# Residue replacements in a nanobody against MlaB

The target was MlaB from Chitinimonas, the STAS-domain component of the Mla ABC transporter.

Target sequence: MPISSAYHHDRCALHLDGPLTIYEARQSKQRLLDELNLARELDIDLAGVSEFDTAGMQILLLLKREAGRLDKPLRFLGHSKAVLAVLDLYNLAGVFGDPVVLASGDEA

Starting nanobody, numbered sequentially along the chain: QLQLVESGGGLVQAGGSLRLSCTASGSTDAMGWFRQGPGKEREFVAYIVVDTGNTYYADSVKGRFTISRDNAKNTLYLQMNSLKSEDTAVYYCAAKEPGPDGWNVWGKGTRVTVSS

In silico complex, binder last:
Amino acid sequence: MPISSAYHHDRCALHLDGPLTIYEARQSKQRLLDELNLARELDIDLAGVSEFDTAGMQILLLLKREAGRLDKPLRFLGHSKAVLAVLDLYNLAGVFGDPVVLASGDEA
Amino acid sequence: QLQLVESGGGLVQAGGSLRLSCTASGSTDAMGWFRQGPGKEREFVAYIVVDTGNTYYADSVKGRFTISRDNAKNTLYLQMNSLKSEDTAVYYCAAKEPGPDGWNVWGKGTRVTVSS
């Protein structure tokens, strides 16, 4: 799975493009954990995730748990339809959706 | 304070090769290469985790570029083969110092121009 990085001011952003499934799991997990350990703050853009399964879900859960253990800010952004479908199936959308509150982008 | 000194950039024909070097003046947790093409954001090219030796490559360069590090000299290398016009960019050496910050030390950049 292609993973690219971009720098926006003082943040590291990873852009995932392509499948995040059992077939990509070991290599993707290794890369994402290394990026989490190296970053001060990490944003993960899921908009390009074209296929997603239970293995992909377990990787995202692991990253969230590790970020909490390391006291590092981690945000998941741009959830694709493939990602949302799996998270909704397992009633986990709230676990990954709470940090991404798009309605708060409205002007108050 | 950690310093990064880059060298090796230049003009090369498409299909040719270049080797970039970057020497760090102190300890690092990771070192890597990033690049910025005209009108583009700075993007990841390759990096190496010092403790484990894990290496990672952007898909656009995988199989053509090889990152390596000489631990005794604290020197990072990028061997760039089969260069394409799309590889034209300013290449930056970057490092992660020990501590809470991310990629927090950057070289001044070295320009690579690939002519067709």
């Amino acid at each position: 799975m292609p993973i690219s990085s971009a720098y926006h001011h003082d943040r590291c952003a990873l852009h995932l493009d392509g499948p995040l499934t059992i077939y990509e799991a070991r290599q993707s997990k290794q890369r994402l954990l290394d990026e989490l350990n190296l970053a001060r703050e990490l944003d993960i853009d899921l908009a390009g995730v074209s296929e997603f399964d239970t293995a992909g879900m377990q990787i995202l859960l692991l990253l969230k748990r590790e970020a909490g253990r390391l006291d590092k800010p981690l945000r998941f952004l741009g959830h694709s339809k493939a990602v949302l479908a799996v998270l909704d199936l397992y009633n986990l959308a709230g676990v990954f959706g709470d940090p991404v509150v798009l309605a708060s982008g409205d002007e108050a | 304070q950690l310093q990064l000194v880059e060298s090796g950039g230049g003009l090369v024909q498409a299909g040719g090769s270049l080797r970039l070097s970057c020497t760090a003046s102190g300890s690092t947790d990771a070192m890597g290469w990033f690049r910025q093409g005209p009108g583009k954001e700075r993007e990841f090219v390759a990096y190496i985790v010092v403790d484990t030796g894990n290496t990672y490559y952007a898909d656009s360069v995988k199989g053509r570029f090889t990152i390596s590090r000489d631990n005794a000299k604290n020197t990072l290398y990028l061997q760039m083969n089969s260069l394409k016009s799309e590889d034209t960019a300013v290449y930056y050496c970057a490092a992660k110092e020990p501590g809470p910050d991310g990629w927090n030390v950057w070289g001044k950049g070295t320009r690579v121009t690939v002519s067709s």

All structures and binding outcomes here were computed, and none came from measurement.

## Mutant 1: Pro100Tyr

With Pro100Tyr made in the starting nanobody, predicted recognition of the target continued essentially unaltered. The proline had only grazed target Arg40, and the tyrosine found no lasting partner, although neighboring binder Asp101 gained packing against Arg40. The starting design remained the template, the best design so far and the basis for the next mutant.

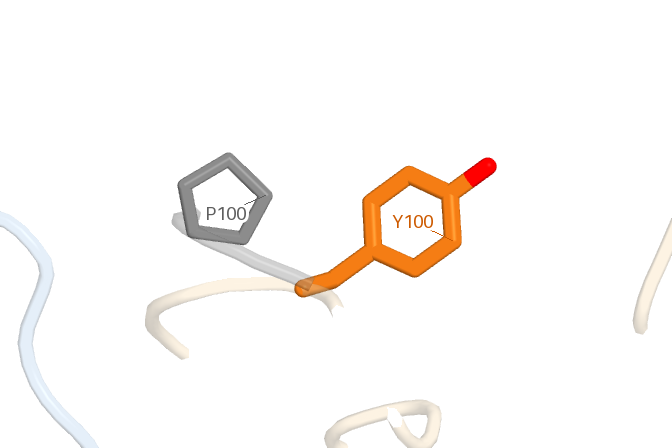
Pro100Tyr is shown with the old side chain gray and the new one orange; target residues, blue in close-ups, are too distant to appear. Here and below, any dashes link polar atoms that lie close in one sampled model; the text counts only contacts that most of the models share.

## Mutant 2: Tyr47Glu and Tyr56Asp

When Tyr47Glu and Tyr56Asp were made, the nanobody was predicted to bind worse. Binder Tyr47 had hydrogen-bonded to target Glu35 and rested against Leu38, while Tyr56 had lain along target Gln30, Arg31 and Asp34, hydrogen-bonding to Asp34 and the Gln30 backbone. The mutant could not be placed reliably, plausibly because short carboxylates gave up aromatic packing and repelled the acidic residues of this helix.

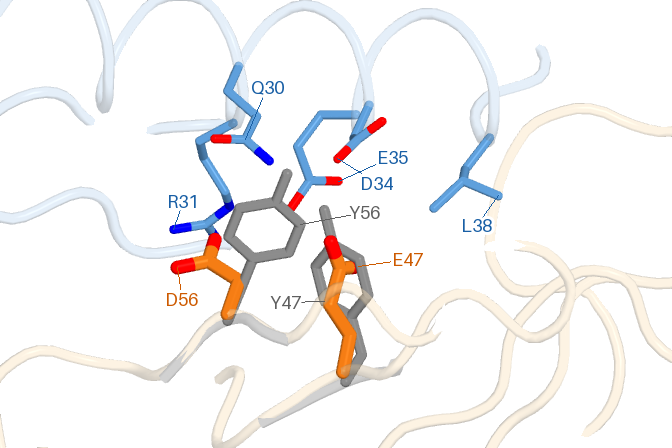
Tyr47Glu and Tyr56Asp are overlaid on the template's pose beside target Gln30, Arg31, Asp34, Glu35 and Leu38.

## Mutant 3: Ala30Lys and Pro100Met

Where Ala30Lys and Pro100Met were made, computed affinity climbed. Binder Lys30 kept alanine's contact with target Leu38 and added a salt bridge to Glu35, whereas Met100 made no persistent contact. The nanobody shifted: its Asp29 and Val49 reached target Leu38, and its Tyr47 hydrogen-bonded to Arg31. Binder Phe34, Phe44 and Tyr47 lost their packing against target Tyr7, Arg31 and Glu35, respectively.

The salt bridge offered a tempting explanation, but neither replacement could be credited separately. Both entered the template.

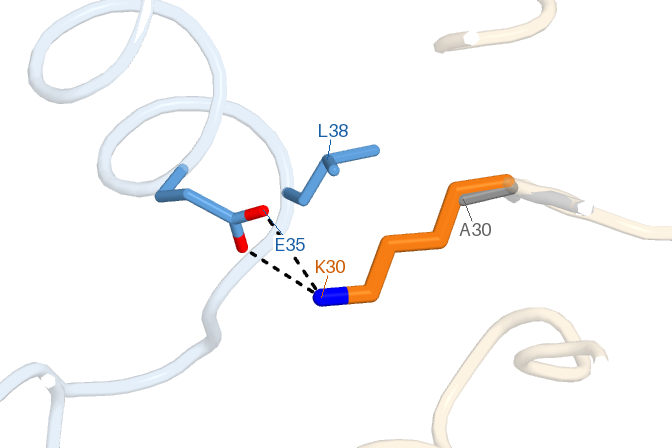
Ala30Lys is shown near target Glu35 and Leu38, with the old binder laid onto the new pose.

## Mutant 4: Asp101Tyr and Gly102Ala

With Asp101Tyr and Gly102Ala, predicted recognition deteriorated sharply. Binder Asp101 had formed a salt bridge with target Arg40, and both it and Gly102 had made backbone hydrogen bonds to Tyr7, on a target strand. No dependable complex emerged, and either enlarged side chain might have disturbed this part of the binder's loop.

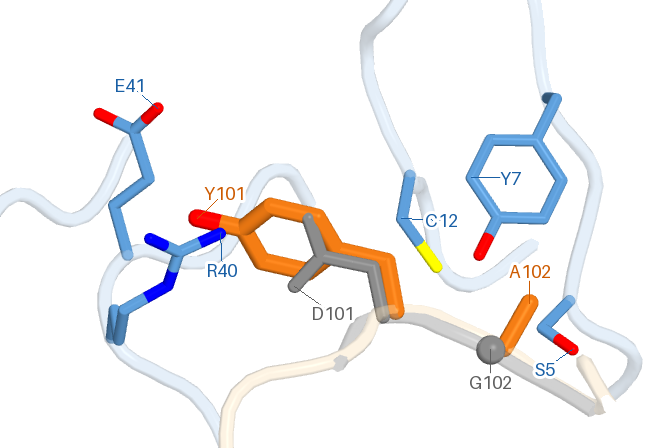
Asp101Tyr and Gly102Ala are overlaid on the template's pose near target Tyr7 and Arg40.

## Mutant 5: Met100Tyr and Asp101Tyr

When Met100Tyr and Asp101Tyr were made, the nanobody was expected to bind worse. Binder Tyr100, like the methionine, had no stable partner. Tyr101 lay against target Asp10 and Arg40 but gave up the salt bridge and the Tyr7 contacts, and binder Tyr56 lost a hydrogen bond to target Gln30. The lost polar contacts might have mattered, but the two replacements could not be judged apart.

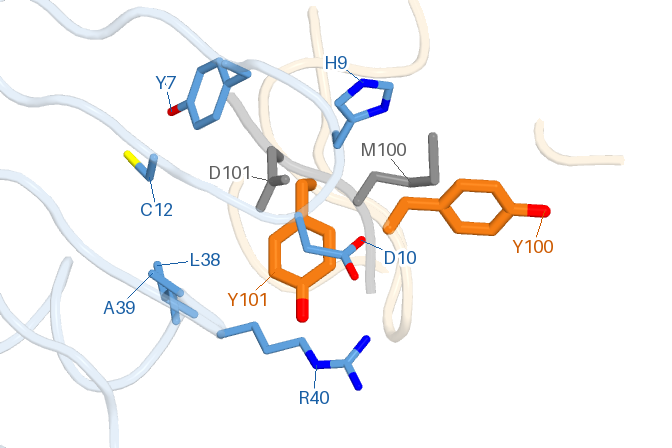
Met100Tyr and Asp101Tyr are shown with target residues including Tyr7, Asp10 and Arg40.

## Mutant 6: Lys30Leu and Val49Lys

Where Lys30Leu and Val49Lys were made, computed affinity fell steeply. Leucine could not keep the salt bridge to target Glu35, and lysine put a long, charged chain where binder Val49 had fitted against target Asp34 and Leu38. The mutant's position was uncertain. Crowding or burial of that charge might have outweighed any attraction to Asp34.

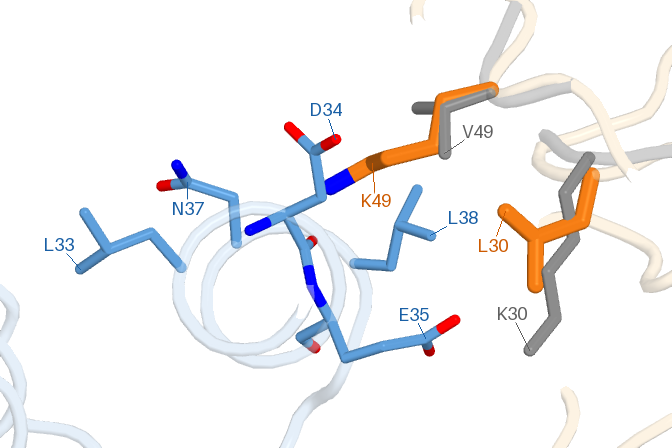
Lys30Leu and Val49Lys are overlaid on the template's pose near target Asp34, Glu35 and Leu38.

## Mutant 7: Tyr47Thr and Gly102Phe

With Tyr47Thr and Gly102Phe, modelled recognition deteriorated severely. Threonine was probably too short to reproduce the hydrogen bonds from binder Tyr47 to target Arg31 and Glu35. Phenylalanine added a ring where the binder's backbone had met target Tyr7. Either could explain why no convincing binding arrangement was found.

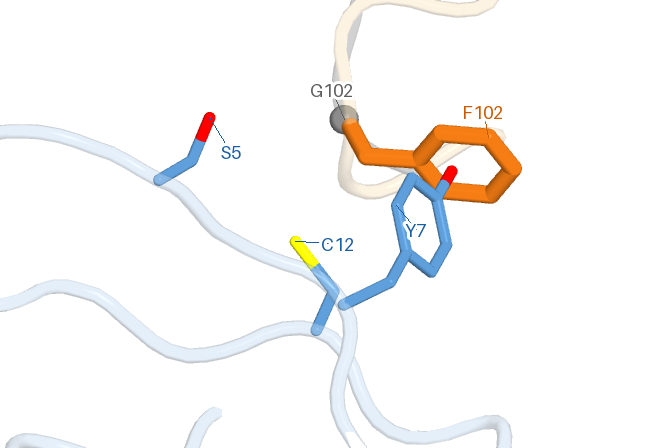
Gly102Phe is overlaid on the template's pose beside target Ser5, Tyr7 and Cys12.

## Mutant 8: Gly99Gln and Asp101Phe

When Gly99Gln and Asp101Phe were made, the nanobody was predicted to bind about equally well. Binder Gly99 had only brushed target Arg40, and glutamine made no lasting contact. Phe101 exchanged the salt bridge and Tyr7 contacts for packing against target Asp10 and Arg40, while binder Tyr56 lost a hydrogen bond to target Gln30. The salt bridge therefore seemed replaceable, though the template stayed unchanged.

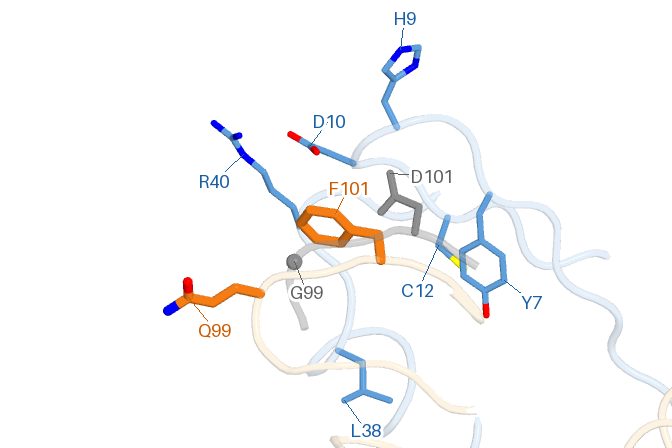
Gly99Gln and Asp101Phe are shown with target residues including Tyr7, Asp10 and Arg40.

## Mutant 9: Asp101Pro and Gly102Pro

Where Asp101Pro and Gly102Pro were made, predicted affinity dropped heavily. Both original binder residues had made backbone hydrogen bonds to target Tyr7. Proline lacks an amide hydrogen and restricts backbone angles, so consecutive prolines probably distorted the loop. The mutant had no trustworthy placement.

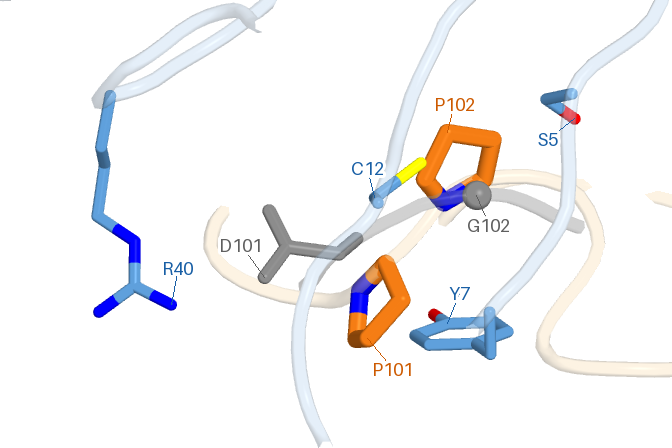
Asp101Pro and Gly102Pro are overlaid on the template's pose near target Tyr7 and Arg40.

## Mutant 10: Gly102Trp

With Gly102Trp alone, computed recognition deteriorated greatly. Glycine had brought the binder's backbone within hydrogen-bonding reach of target Tyr7, whereas tryptophan left the complex poorly defined. This isolated position 102 as sensitive, perhaps because it had little room or needed glycine's backbone freedom.

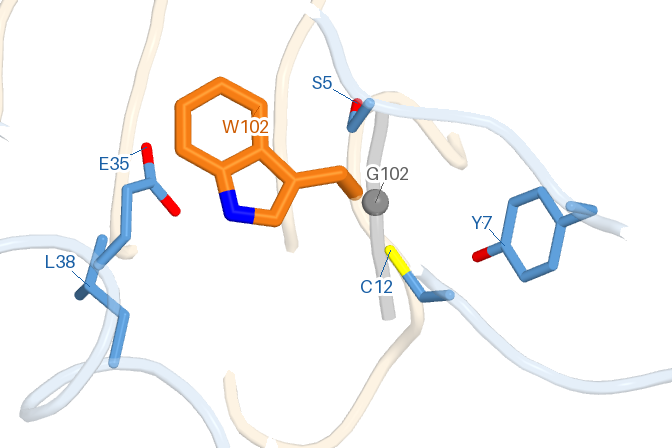
Gly102Trp is overlaid on the template's pose among target Ser5, Tyr7, Cys12, Glu35 and Leu38.

## Mutant 11: Asn54Leu and Gly102Ala

When Asn54Leu and Gly102Ala were made, the nanobody was predicted to bind far worse. Binder Asn54 had touched target Gln30 and hydrogen-bonded to Asp34, a bond that leucine's side chain could not supply. Alanine again replaced the glycine beside target Tyr7. With no reliable complex to inspect, the share of each replacement remained unknown.

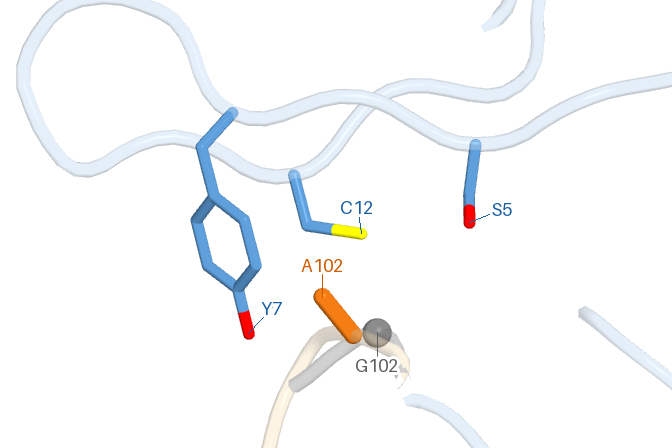
Gly102Ala is overlaid on the template's pose beside target Ser5, Tyr7 and Cys12.

## Mutant 12: Gly99Arg and Asp101Tyr

Where Gly99Arg and Asp101Tyr were made, modelled affinity climbed. Binder Tyr101 surrendered the salt bridge and Tyr7 contacts and settled against target loop residues Asp10 and Arg40, where a broad ring with a polar tip plausibly suited the charged surface. Arg99 had no consistent partner, so contacts did not explain any contribution from it.

Tyr101 had made the same contacts in mutant 5, suggesting that its neighbors in the binder influenced the outcome. Both replacements joined Lys30 and Met100 in the template.

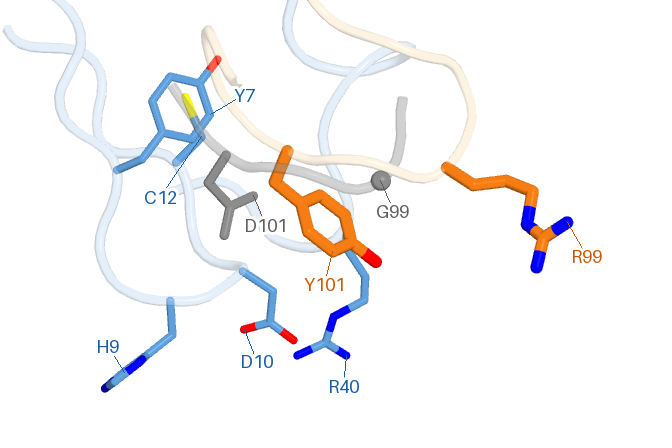
Gly99Arg and Asp101Tyr are shown with target Tyr7, His9, Asp10, Cys12 and Arg40.

## Mutant 13: Asn54Tyr and Gly102Trp

With Asn54Tyr and Gly102Trp, predicted recognition deteriorated drastically. Binder Asn54 had hydrogen-bonded to target Asp34, while Gly102 only skimmed target Tyr7 in this template. The mutant could not be positioned with confidence. Tryptophan had been damaging by itself in mutant 10, so little could be concluded about Tyr54.

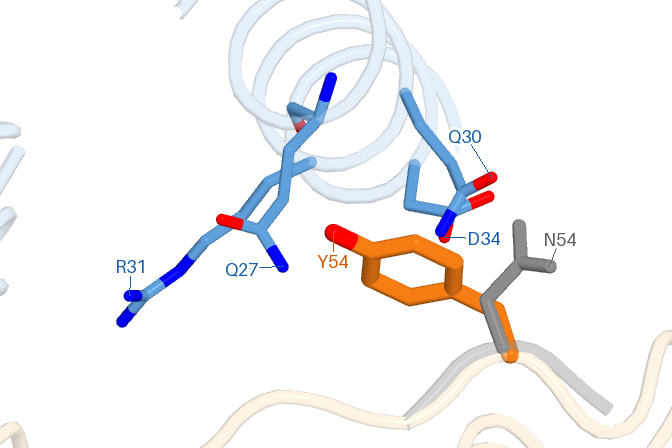
Asn54Tyr is overlaid on the template's pose near target Gln27, Gln30, Arg31 and Asp34.

## Mutant 14: Gly102Ala

When Gly102Ala was made alone, the nanobody was expected to bind far worse. One added methyl group left no credible binding arrangement, which the glycine's faint contact with target Tyr7 could hardly explain. A need for a backbone shape or close fit available only to glycine would account for this and for the mutants carrying phenylalanine, proline or tryptophan here.

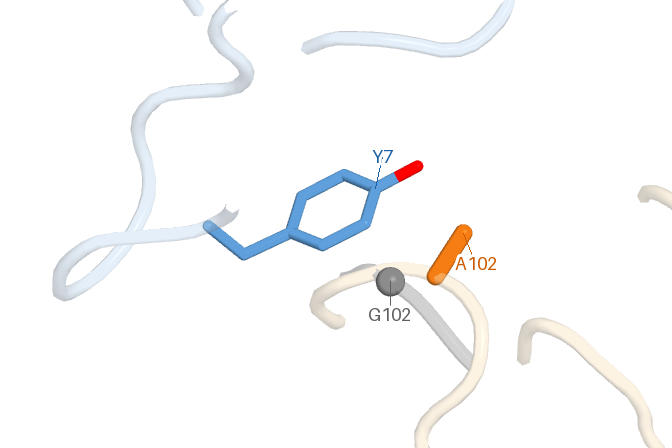
Gly102Ala is shown beside target Tyr7.

## Mutant 15: Tyr56Asp and Gly102Trp

Where Tyr56Asp and Gly102Trp were made, computed affinity plunged. Binder Tyr56 had covered target Gln30 and Arg31, hydrogen-bonding to their backbone and to Asp34. Aspartate removed the ring and probably repelled Asp34, but losing the binder's Gly102 could by itself have explained the ill-defined complex.

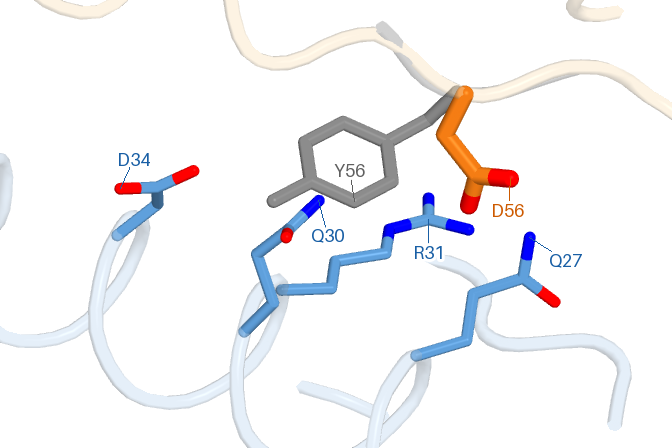
Tyr56Asp is overlaid on the template's pose near target Gln27, Gln30, Arg31 and Asp34.

## Mutant 16: Met100Tyr

With Met100Tyr alone, modelled recognition deteriorated. Neither side chain touched the target consistently, so contacts did not explain the preference for methionine. The result did suggest that Tyr100 had contributed to the decline in mutant 5, and the template kept Met100.

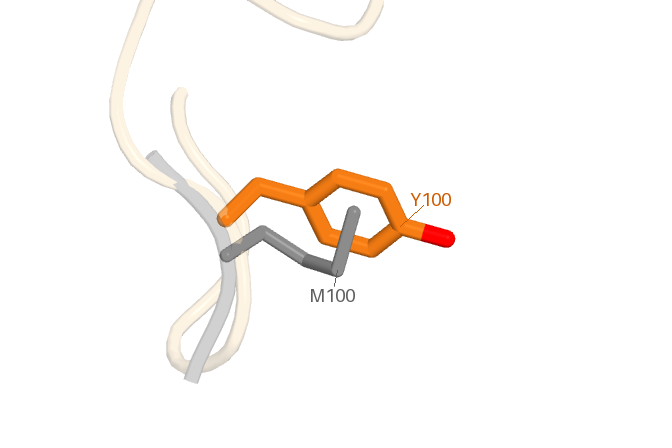
Met100Tyr is shown with no target residue near enough to draw.

## Mutant 17: Tyr56His and Tyr101Arg

When Tyr56His and Tyr101Arg were made, the nanobody was predicted to bind much worse. The smaller histidine might have failed to span target Gln30, Arg31 and Asp34 as tyrosine had. Arginine removed the ring lying against target Asp10 and Arg40 and risked repelling the latter. Without a secure placement, neither explanation could be singled out.

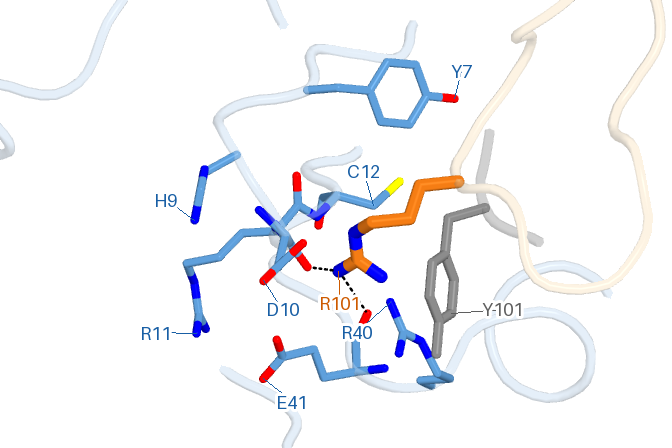
Tyr101Arg is shown with target residues including Asp10, Arg11, Arg40 and Glu41.

## Mutant 18: Lys30Ala

Where Lys30Ala was made, predicted affinity climbed steeply. Binder Lys30 had hydrogen-bonded to target Tyr7, paired with Glu35 and leaned on Leu38, whereas the restored alanine scarcely reached Leu38. The nanobody shifted, bringing its Phe34 and Phe44 against target Tyr7 and its Tyr47 against Glu35. Binder Asp29 left target Leu38, and Tyr47 left Arg31.

The small side chain apparently allowed aromatic packing worth more than the lysine's own contacts, which cast doubt on the salt bridge as the source of the gain in mutant 3. Ala30 was kept.

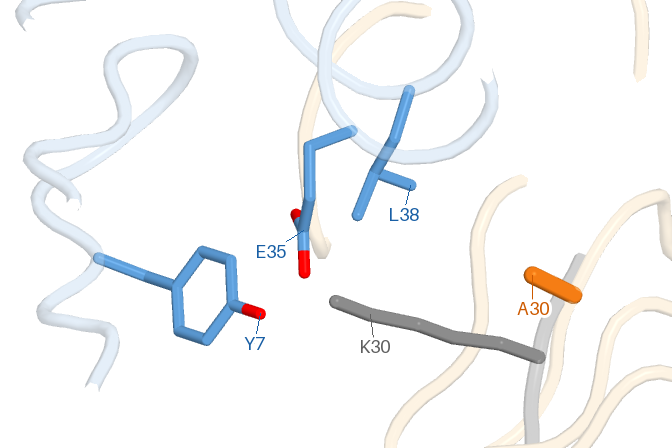
Lys30Ala is shown with target Tyr7, Glu35 and Leu38.

## What the predictions favored

Mutant 18 was the best design overall and was predicted to bind far better than the starting nanobody. With position 30 back at alanine, it differed from the start only by Gly99Arg, Pro100Met and Asp101Tyr, and its interface was modelled with confidence.

Final sequence: QLQLVESGGGLVQAGGSLRLSCTASGSTDAMGWFRQGPGKEREFVAYIVVDTGNTYYADSVKGRFTISRDNAKNTLYLQMNSLKSEDTAVYYCAAKEPRMYGWNVWGKGTRVTVSS

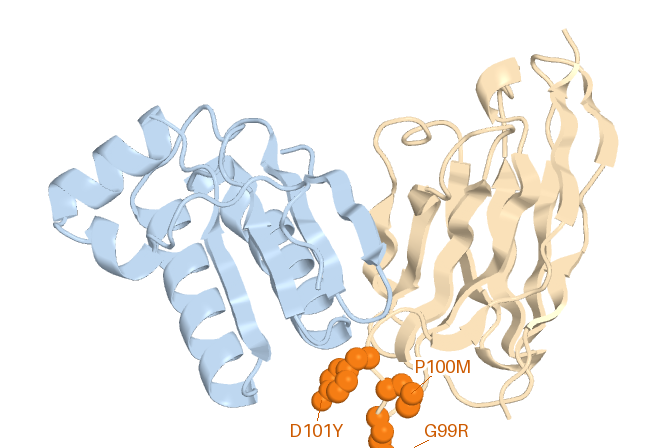
The whole final complex is shown with the target pale blue, the binder pale orange and the side chains that differ from the start as orange spheres.

Along the target's helix, the predictions favored neutral hydrogen-bond donors and aromatic rings. Binder Tyr47 engaged target Glu35, binder Asn54 and Tyr56 hydrogen-bonded to target Asp34, and the Tyr56 ring also covered Gln30 and Arg31. The binder's compact Val49 rested against Asp34 and its Lys96 against Leu38. Mutants with acidic or smaller residues at binder positions 47 and 56, or lysine at 49, fared poorly, although each carried a second replacement.

Around target Tyr7, the predictions favored an aromatic cluster of binder Phe34, Phe44 and Trp103, with alanine preferred over lysine at position 30. An aromatic ring also suited position 101, where the final tyrosine lay against target Ala39, Arg40 and Lys72, though its benefit was never separated from that of binder Arg99. Methionine was preferred to tyrosine at 100 despite lacking a lasting contact.

The clearest preference was for glycine at binder position 102, which in the final complex formed a backbone-to-backbone hydrogen bond with target Leu38. Every mutant that replaced it, even with alanine, was predicted to bind far worse, making a side chain there the foremost thing to avoid.